User: The target is a DUF7514 domain-containing protein from the fungal order Sordariales, possibly just one domain of it. Where does this nanobody sit on it?

Target: MTTAAGETKDGTAYYGYLFTKAKPIPLATPVLDALLRAIALHIQNEIGDKNEKHLTPAKLAAFYKTAGHDWDSFFVEMPHLAISTVYSGLGCQHWLLPSDDDFAPPSIPALTLKGFVQWQTIQTLLGPQTQVPVLQFAAAHWALKHPDTGEPLPVDLPKEAFPSEADPDTDHWHQECARRARLKATEGDPPEPPKEPPKPDFTDRKVPYSHVRGHGGRWEDVP

Starting nanobody: QVQLVESGGGLVQAGGSLRLSCAASGFSISVWRMEWYRQAPGKEREGLARLTPNGHGTRYADSVKGRFTISRDNAKNTVYLQMNSLKPEDTAVYYCNVKDVLFRYPQENYWGQGTQVTVSA

Structure prediction before any mutation:
């Protein structure tokens, strides 16, 4: 049994390369913008709390987890206003929603559709090895439709539509955004202290050290 | 300037308790991941406890779970490690560490100077 929908299955021809040349960093093509808006609409309607239509940290944490990328270190573990600071520093348009404290100012950052496009574009350029599988999962499993036309988006989202490694311009730009945000938060930090742990002082002990195989310092990696 | 100063170490008998403090200055602990580590002579440094930047999540190494508790006081910009049911095997220099996890990259982290804990049998 053959369908006449061959165009909806041909991901390579449909998607092409999903980023443009632009300064300071590449931008999403119209096709990537539509794909990401389709994903955002699916998150709003189907992921996490279906009664919440804003792209809140909780909704986004659930989205990434569903697609195989546990990002709770950012979306669950960070203070909400710190997430908003990151969004502002990266140009990711967002709302601030009220908390359940009637006397507190609005504080819960929620990406707009435009903000999500910016956010996911940047994250994909910074970490394609992690982020391309997330987008491929969404395309393959969610029966996505173009948000403006209603036409089905092809389920085959090829890896060749994306860079194979982190984009150097985006990486540099992101490092500068991070540096700027830290300077603003600390207002003229003094010179950095040493980043390596100090050696313990065992001079009062004359005990031979045992040879121990293992990894230093950390019991969990940070993304 | 960013500084971390540990205190509260000392000599204690097995079964006893100590509370370590890590006073931070030059930054707000509210956006940093706070961790405690220790290193005994001839051993590799091991991670013990972690507190999430928003203060709502904790994680512990199996060797100390149920005996040690990490906490913080944002008003004092200080992180604590409450250590109960101490054993001679807990003898080590204890360090606090803070990691900037606000941006994925680059990550900044800083260490205190360490405080000695000695648990006698």
């Amino acid at each position: 049994m053959t369908t006449a929908a061959g165009e909806t299955k041909d991901g390579t021809a449909y998607y092409g390369y999903l980023f443009t040349k632009a300064k300071p960093i590449p931008l999403a093509t119209p096709v990537l913008d539509a794909l990401l808006r389709a994903i955002a609409l699916h998150i709003q309607n189907e992921i996490g709390d279906k009664n919440e239509k804003h792209l809140t940290p909780a909704k986004l944490a659930a989205f990434y987890k569903t697609a195989g990328h546990d990002w709770d270190s950012f979306f669950v573990e960070m203070p909400h206003l710190a997430i908003s600071t990151v969004y502002s520093g990266l140009g990711c348009q967002h709302w601030l929603l009220p908390s359940d404290d009637d006397f507190a100012p609005p504080s819960i950052p929620a990406l707009t559709l435009k903000g999500f496009v910016q956010w996911q574009t940047i994250q994909t350029l910074l970490g394609p090895q992690t982020q391309v599988p997330v987008l491929q999962f969404a395309a393959a499993h969610w029966a996505l439709k173009h948000p403006d036309t209603g036409e089905p988006l092809p389920v085959d989202l090829p890896k060749e539509a994306f860079p194979s490694e982190a984009d150097p311009d985006t990486d540099h730009w992101h490092q500068e955004c991070a540096r700027r945000a830290r300077l603003k938060a600390t207002e003229g930090d003094p010179p950095e202290p040493p980043k390596e742990p100090p050696k313990p002082d065992f001079t009062d002990r004359k005990v031979p050290y045992s040879h121990v195989r293992g990894h230093g310092g950390r019991w969990e990696d940070v993304p | 300037q960013v500084q971390l100063v540990e205190s509260g170490g000392g000599l204690v008998q097995a079964g006893g308790s100590l509370r370590l403090s890590c006073a931070a200055s030059g930054f707000s602990i509210s956006v940093w991941r706070m961790e405690w580590y220790r290193q005994a002579p001839g051993k590799e440094r091991e991670g013990l406890a972690r507190l999430t930047p928003n203060g709502h999540g904790t994680r512990y190494a199996d060797s100390v779970k149920g005996r040690f508790t990490i906490s913080r006081d944002n008003a004092k910009n200080t992180v604590y490690l409450q250590m109960n049911s101490l054993k001679p095997e807990d003898t080590a220099v204890y360090y606090c560490n803070v990691k900037d996890v606000l941006f994925r990259y680059p990550q900044e982290n800083y260490w205190g100077q360490g405080t000695q804990v000695t648990v006698s049998a």

Expert: It sits on a largely helical site. CDR2 meets target E77, M78 and P79, while CDR3 reaches a hydrophobic patch around target V86 and A178, beside R182. Numbering is sequential along each chain, not an antibody scheme. All structures and effects described here are computed, not measured.

User: Classify the effect of L102V+N109E on affinity: enhancing, neutral or detrimental?

Expert: Predicted to be detrimental, so the starting design stays as the baseline, the best so far on which each step builds. In CDR3, the shorter V102 keeps target V86 but trades A82 for M78, while position 109 only grazes target K195 either way. The pose shifts, and binder Y110 loses its hydrogen bond to target E192. Neither change can be blamed alone.

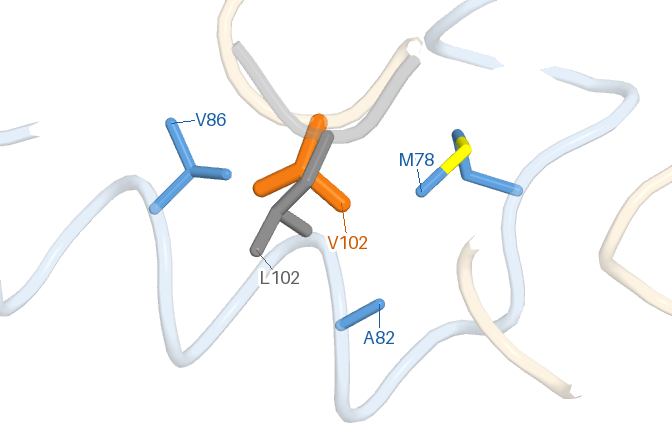
L102V beside target M78, A82 and V86, with the old side chain gray, the new one orange and target residues blue. Dashes in these pictures mark polar contacts in a single prediction; the discussion ignores those that don't recur across predictions.

User: Summarise the binding consequence of P53E.

Expert: Greatly reduced binding is predicted. In CDR2, P53 rests against target E77 and M78, and the variant cannot be placed reliably. Glutamate may be repelled by E77, and removing proline may loosen the loop.

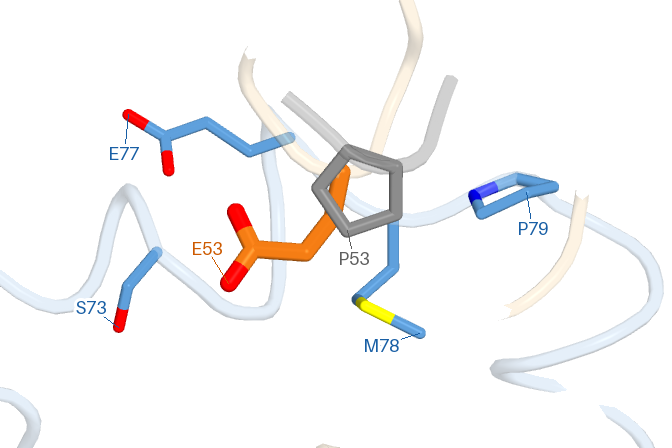
P53E laid onto the earlier pose, near target E77, M78 and P79.

User: Would you expect F103Y+Y110G to help the binder engage?

Expert: No, it should hinder engagement. In CDR3, F103 lies against target V86, L90, H174, A178 and A181. The variant docks differently, with tyrosine losing V86 and L90, perhaps because its hydroxyl suits those nonpolar residues poorly. However, G110 also gives up target E192 and P193, so either change could be responsible.

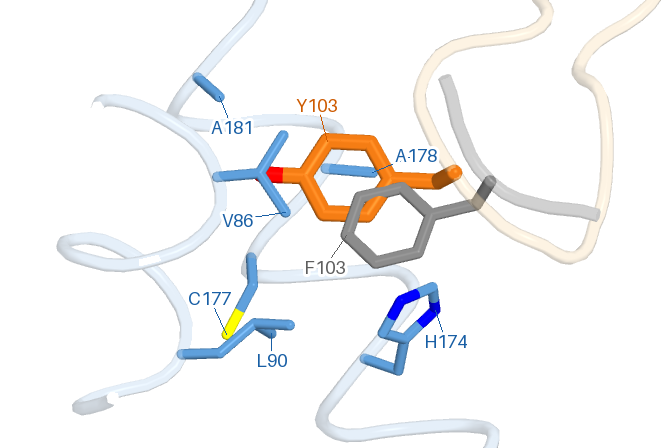
F103Y with the old binder laid onto the new pose, near target V86, L90, H174 and A178.

User: How would you classify P106S+Q107P?

Expert: As enhancing predicted affinity, so it becomes the baseline. Position 106 keeps its backbone hydrogen bond to target R182, and 107 has no stable contact before or after. The gains lie elsewhere: binder R104 meets target W71, Y105 meets target L126, and framework Q39 meets target F202. Moving the proline plausibly reshapes CDR3. Binder Y110 lets go of target E192, so that bond seems dispensable.

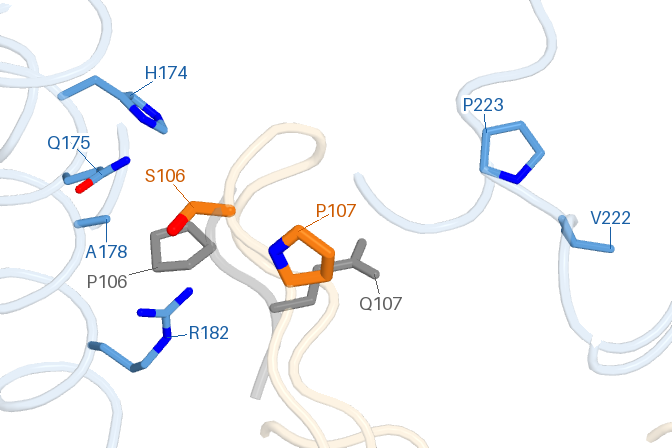
P106S+Q107P near target H174, Q175, A178 and R182.

User: What does L48I+R50M mean for binding?

Expert: Predicted binding is essentially unaltered, and the baseline stays. Framework position 48 only brushes target W219 with either side chain. In CDR2, M50 still lies against W219 but lacks arginine's hydrogen bond to its backbone, which suggests that bond adds little.

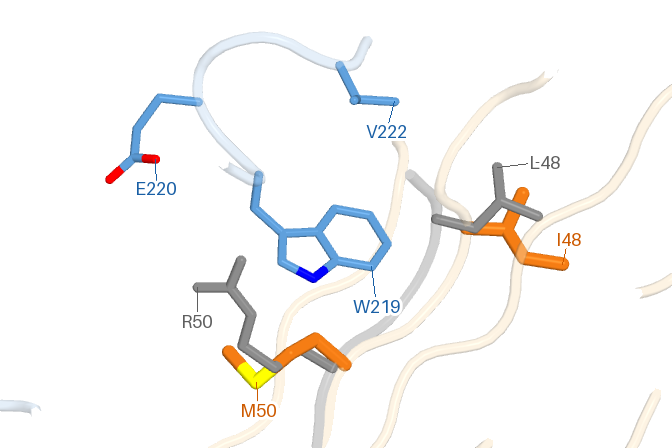
L48I+R50M near target W219, E220 and V222.

User: Should L102M+E108L help engagement?

Expert: Yes, it is expected to help, and both CDR3 changes carry forward. M102 keeps target M78 and V86, leaves A82, and reaches R182 and A185. L108 leans on target R182, as glutamate does in the previous baseline. Nearby, binder F103 gains target R182, Y105 gains target Q123, and S106 hydrogen-bonds to target Q175. Flexible methionine and nonpolar leucine may suit the hydrocarbon stem of R182, but their contributions are not separated.

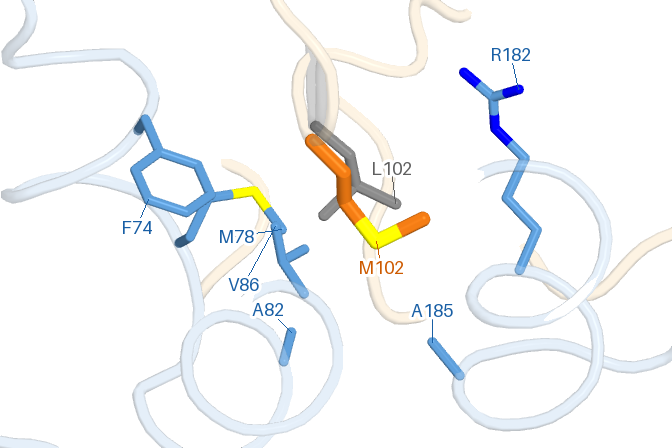
L102M among target M78, A82, V86, R182 and A185.

User: Is Y110N enhancing, neutral or detrimental?

Expert: Detrimental, by prediction. At the end of CDR3, Y110 rests on target P193, whereas asparagine finds no lasting partner. The pose shifts, and binder R50 and S106 lose their hydrogen bonds to target W219 and Q175. Aromatic rings pack well on proline, so tyrosine may help position the loop.

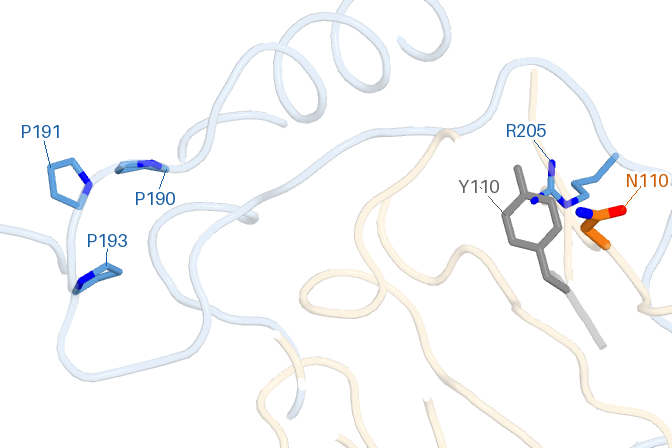
Y110N near target P190, P191 and P193.

User: Summarise the consequence of T52K+N109I.

Expert: Modelled binding falls sharply. In the baseline, CDR2's T52 sits against target E77, and CDR3's N109 only skims target P194. The variant has no dependable pose. Lysine might seem a good partner for E77, but it could be too long for this spot, and an effect of isoleucine cannot be excluded.

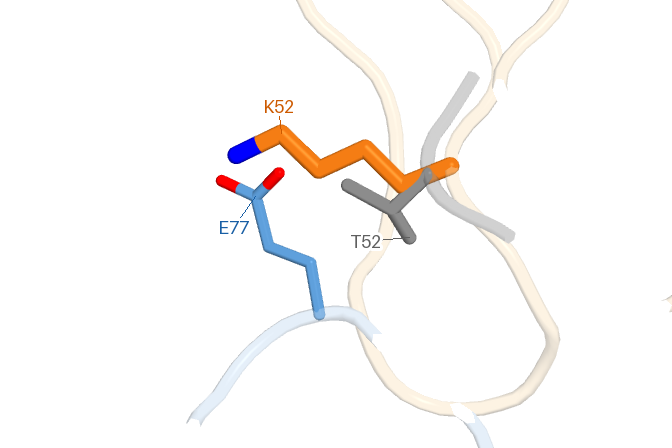
T52K laid onto the earlier pose, beside target E77.

User: Would you expect R50V+N54Y to help?

Expert: No, it should hinder engagement severely. In CDR2, N54 hydrogen-bonds to the backbone of target V76 and E77 and nestles against E77, M78 and P79. Bulky tyrosine probably cannot reproduce that fit, and no convincing pose emerges. R50V could contribute by disturbing the contact with target W219, although methionine there appears tolerated.

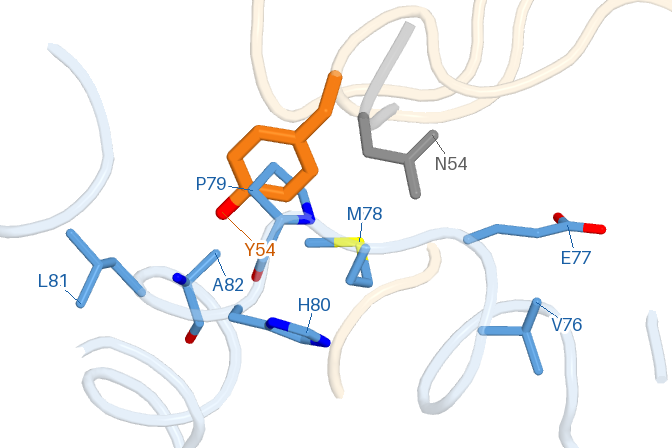
N54Y laid onto the earlier pose, near target V76, E77, M78 and P79.

User: Classify the effect of V101T.

Expert: It is computed to be enhancing, and this step sets a new baseline. In CDR3, valine hardly reaches target S73, F74 and M78. Threonine is similar in shape but carries a hydroxyl, and it settles against S73 and hydrogen-bonds to its backbone. As the pose adjusts, binder R104 also bonds to S73, and Y105 reaches target Q131. These gains apparently outweigh the losses, which include binder M102's contact with target A185.

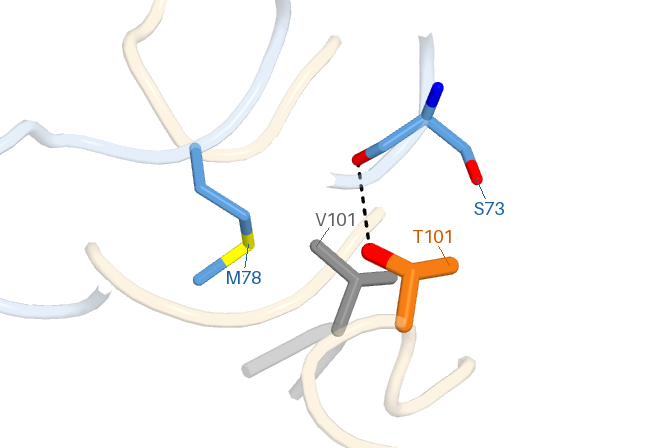
V101T beside target S73 and M78.

User: What is the binding consequence of L48I+N54M?

Expert: Much weaker binding is predicted. The variant has no trustworthy placement. Methionine lacks the amide with which binder N54 can bond to the backbone of target V76 and E77. Framework L48 has only a glancing contact with target W219, so N54M is the likelier cause.

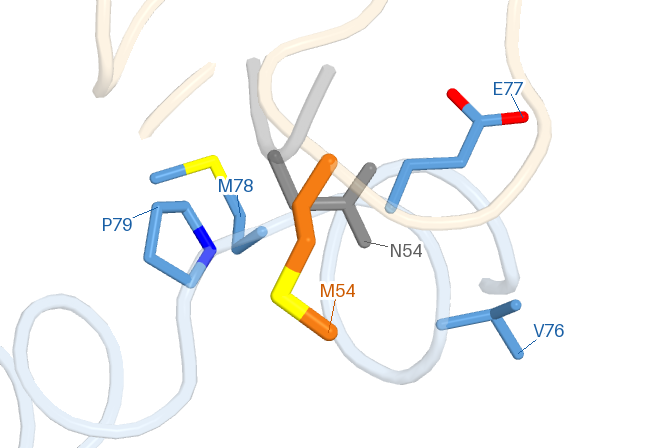
N54M laid onto the earlier pose, near target V76, E77, M78 and P79.

User: Is F103N+R104M likely to help engagement?

Expert: No, it is expected to hinder it greatly. The binder adopts another pose, in which N103 touches and hydrogen-bonds to target H174 but loses phenylalanine's contacts with V86, A178, A181 and R182. M104 lies against target H69 and W71, without arginine's hydrogen bonds to S73 and the D70 backbone. CDR3 thus gives up both hydrophobic coverage and polar anchoring, and either could matter.

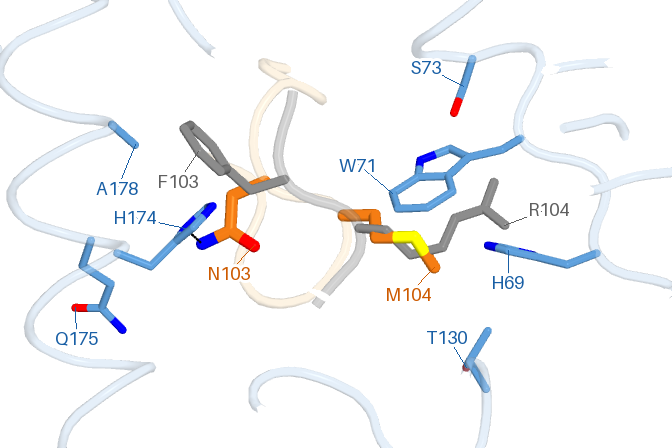
F103N+R104M near target H69, W71, S73, H174 and A178.

User: How do you classify G26F+P107Y?

Expert: Detrimental to predicted affinity. In CDR1, G26 grazes target D189, and F26 does little more, also brushing T186. In CDR3, P107 scarcely meets target R182 and D204, while Y107 reaches P223. The shifted pose adds contacts, including framework Y37 with target W219, but binder T101 loses target S73 and R104 loses its bond to target D70. Proline may hold the loop in a shape that supports those bonds, though it is not changed alone here.

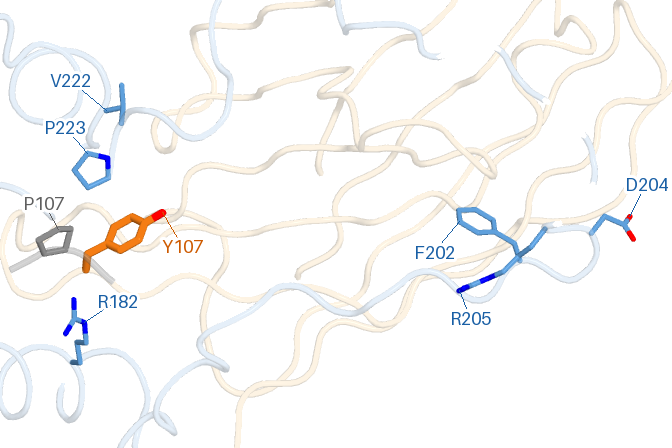
P107Y near target R182, D204 and P223.

User: Summarise the consequence of L48I alone.

Expert: Predicted binding is about the same, so the baseline keeps leucine. The pose shifts, but either framework side chain only skims target W219. This points to N54M as the source of the large drop with L48I+N54M.

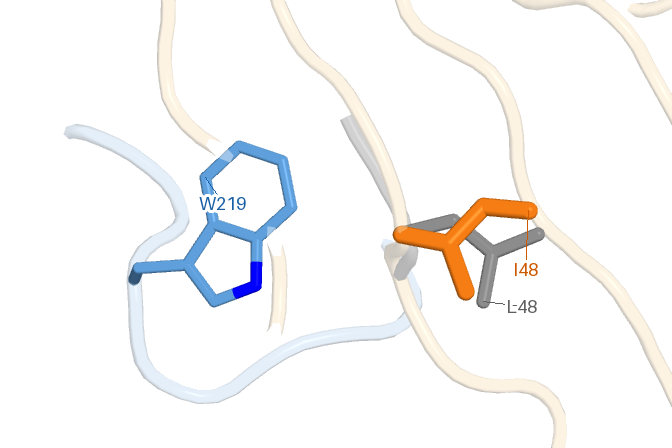
L48I beside target W219.

User: Which design is best overall?

Expert: The one carrying V101T+L102M+P106S+Q107P+E108L, all in CDR3. It is predicted to bind far better than the start, with a confidently modelled interface.

Its sequence: QVQLVESGGGLVQAGGSLRLSCAASGFSISVWRMEWYRQAPGKEREGLARLTPNGHGTRYADSVKGRFTISRDNAKNTVYLQMNSLKPEDTAVYYCNVKDTMFRYSPLNYWGQGTQVTVSA

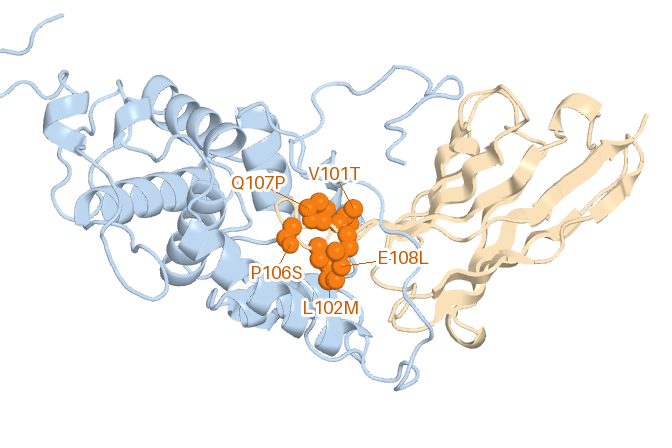
The whole final complex, with the target pale blue, the binder pale orange and side chains that differ from the start as orange spheres.

User: What does this target want from a binder?

Expert: The predictions favor a compact CDR2, with T52 and P53 against target E77 and an N54 amide bonding to the target backbone. Binder R33 and D100 form salt bridges with target E77 and R182 respectively, though no step varies them.

In CDR3, they favor hydrophobic side chains, M102, F103 and L108, across target M78, V86, A178 and the stem of R182. Beside these, they favor hydrogen bonders: T101 and R104 toward target S73 and D70, Y105 toward target Q131, and the S106 backbone toward R182, with proline at 107 rather than 106. Only T101 earns individual credit, since the other retained changes arrive in pairs.

The predictions argue against an acid at binder position 53, bulky replacements for N54, and removing the Y110 ring, although that ring is not among the final design's firm contacts. Paired changes also caution against lysine at 52 and more polar residues at 103. Swapping leucine for isoleucine at framework position 48 offers no predicted gain.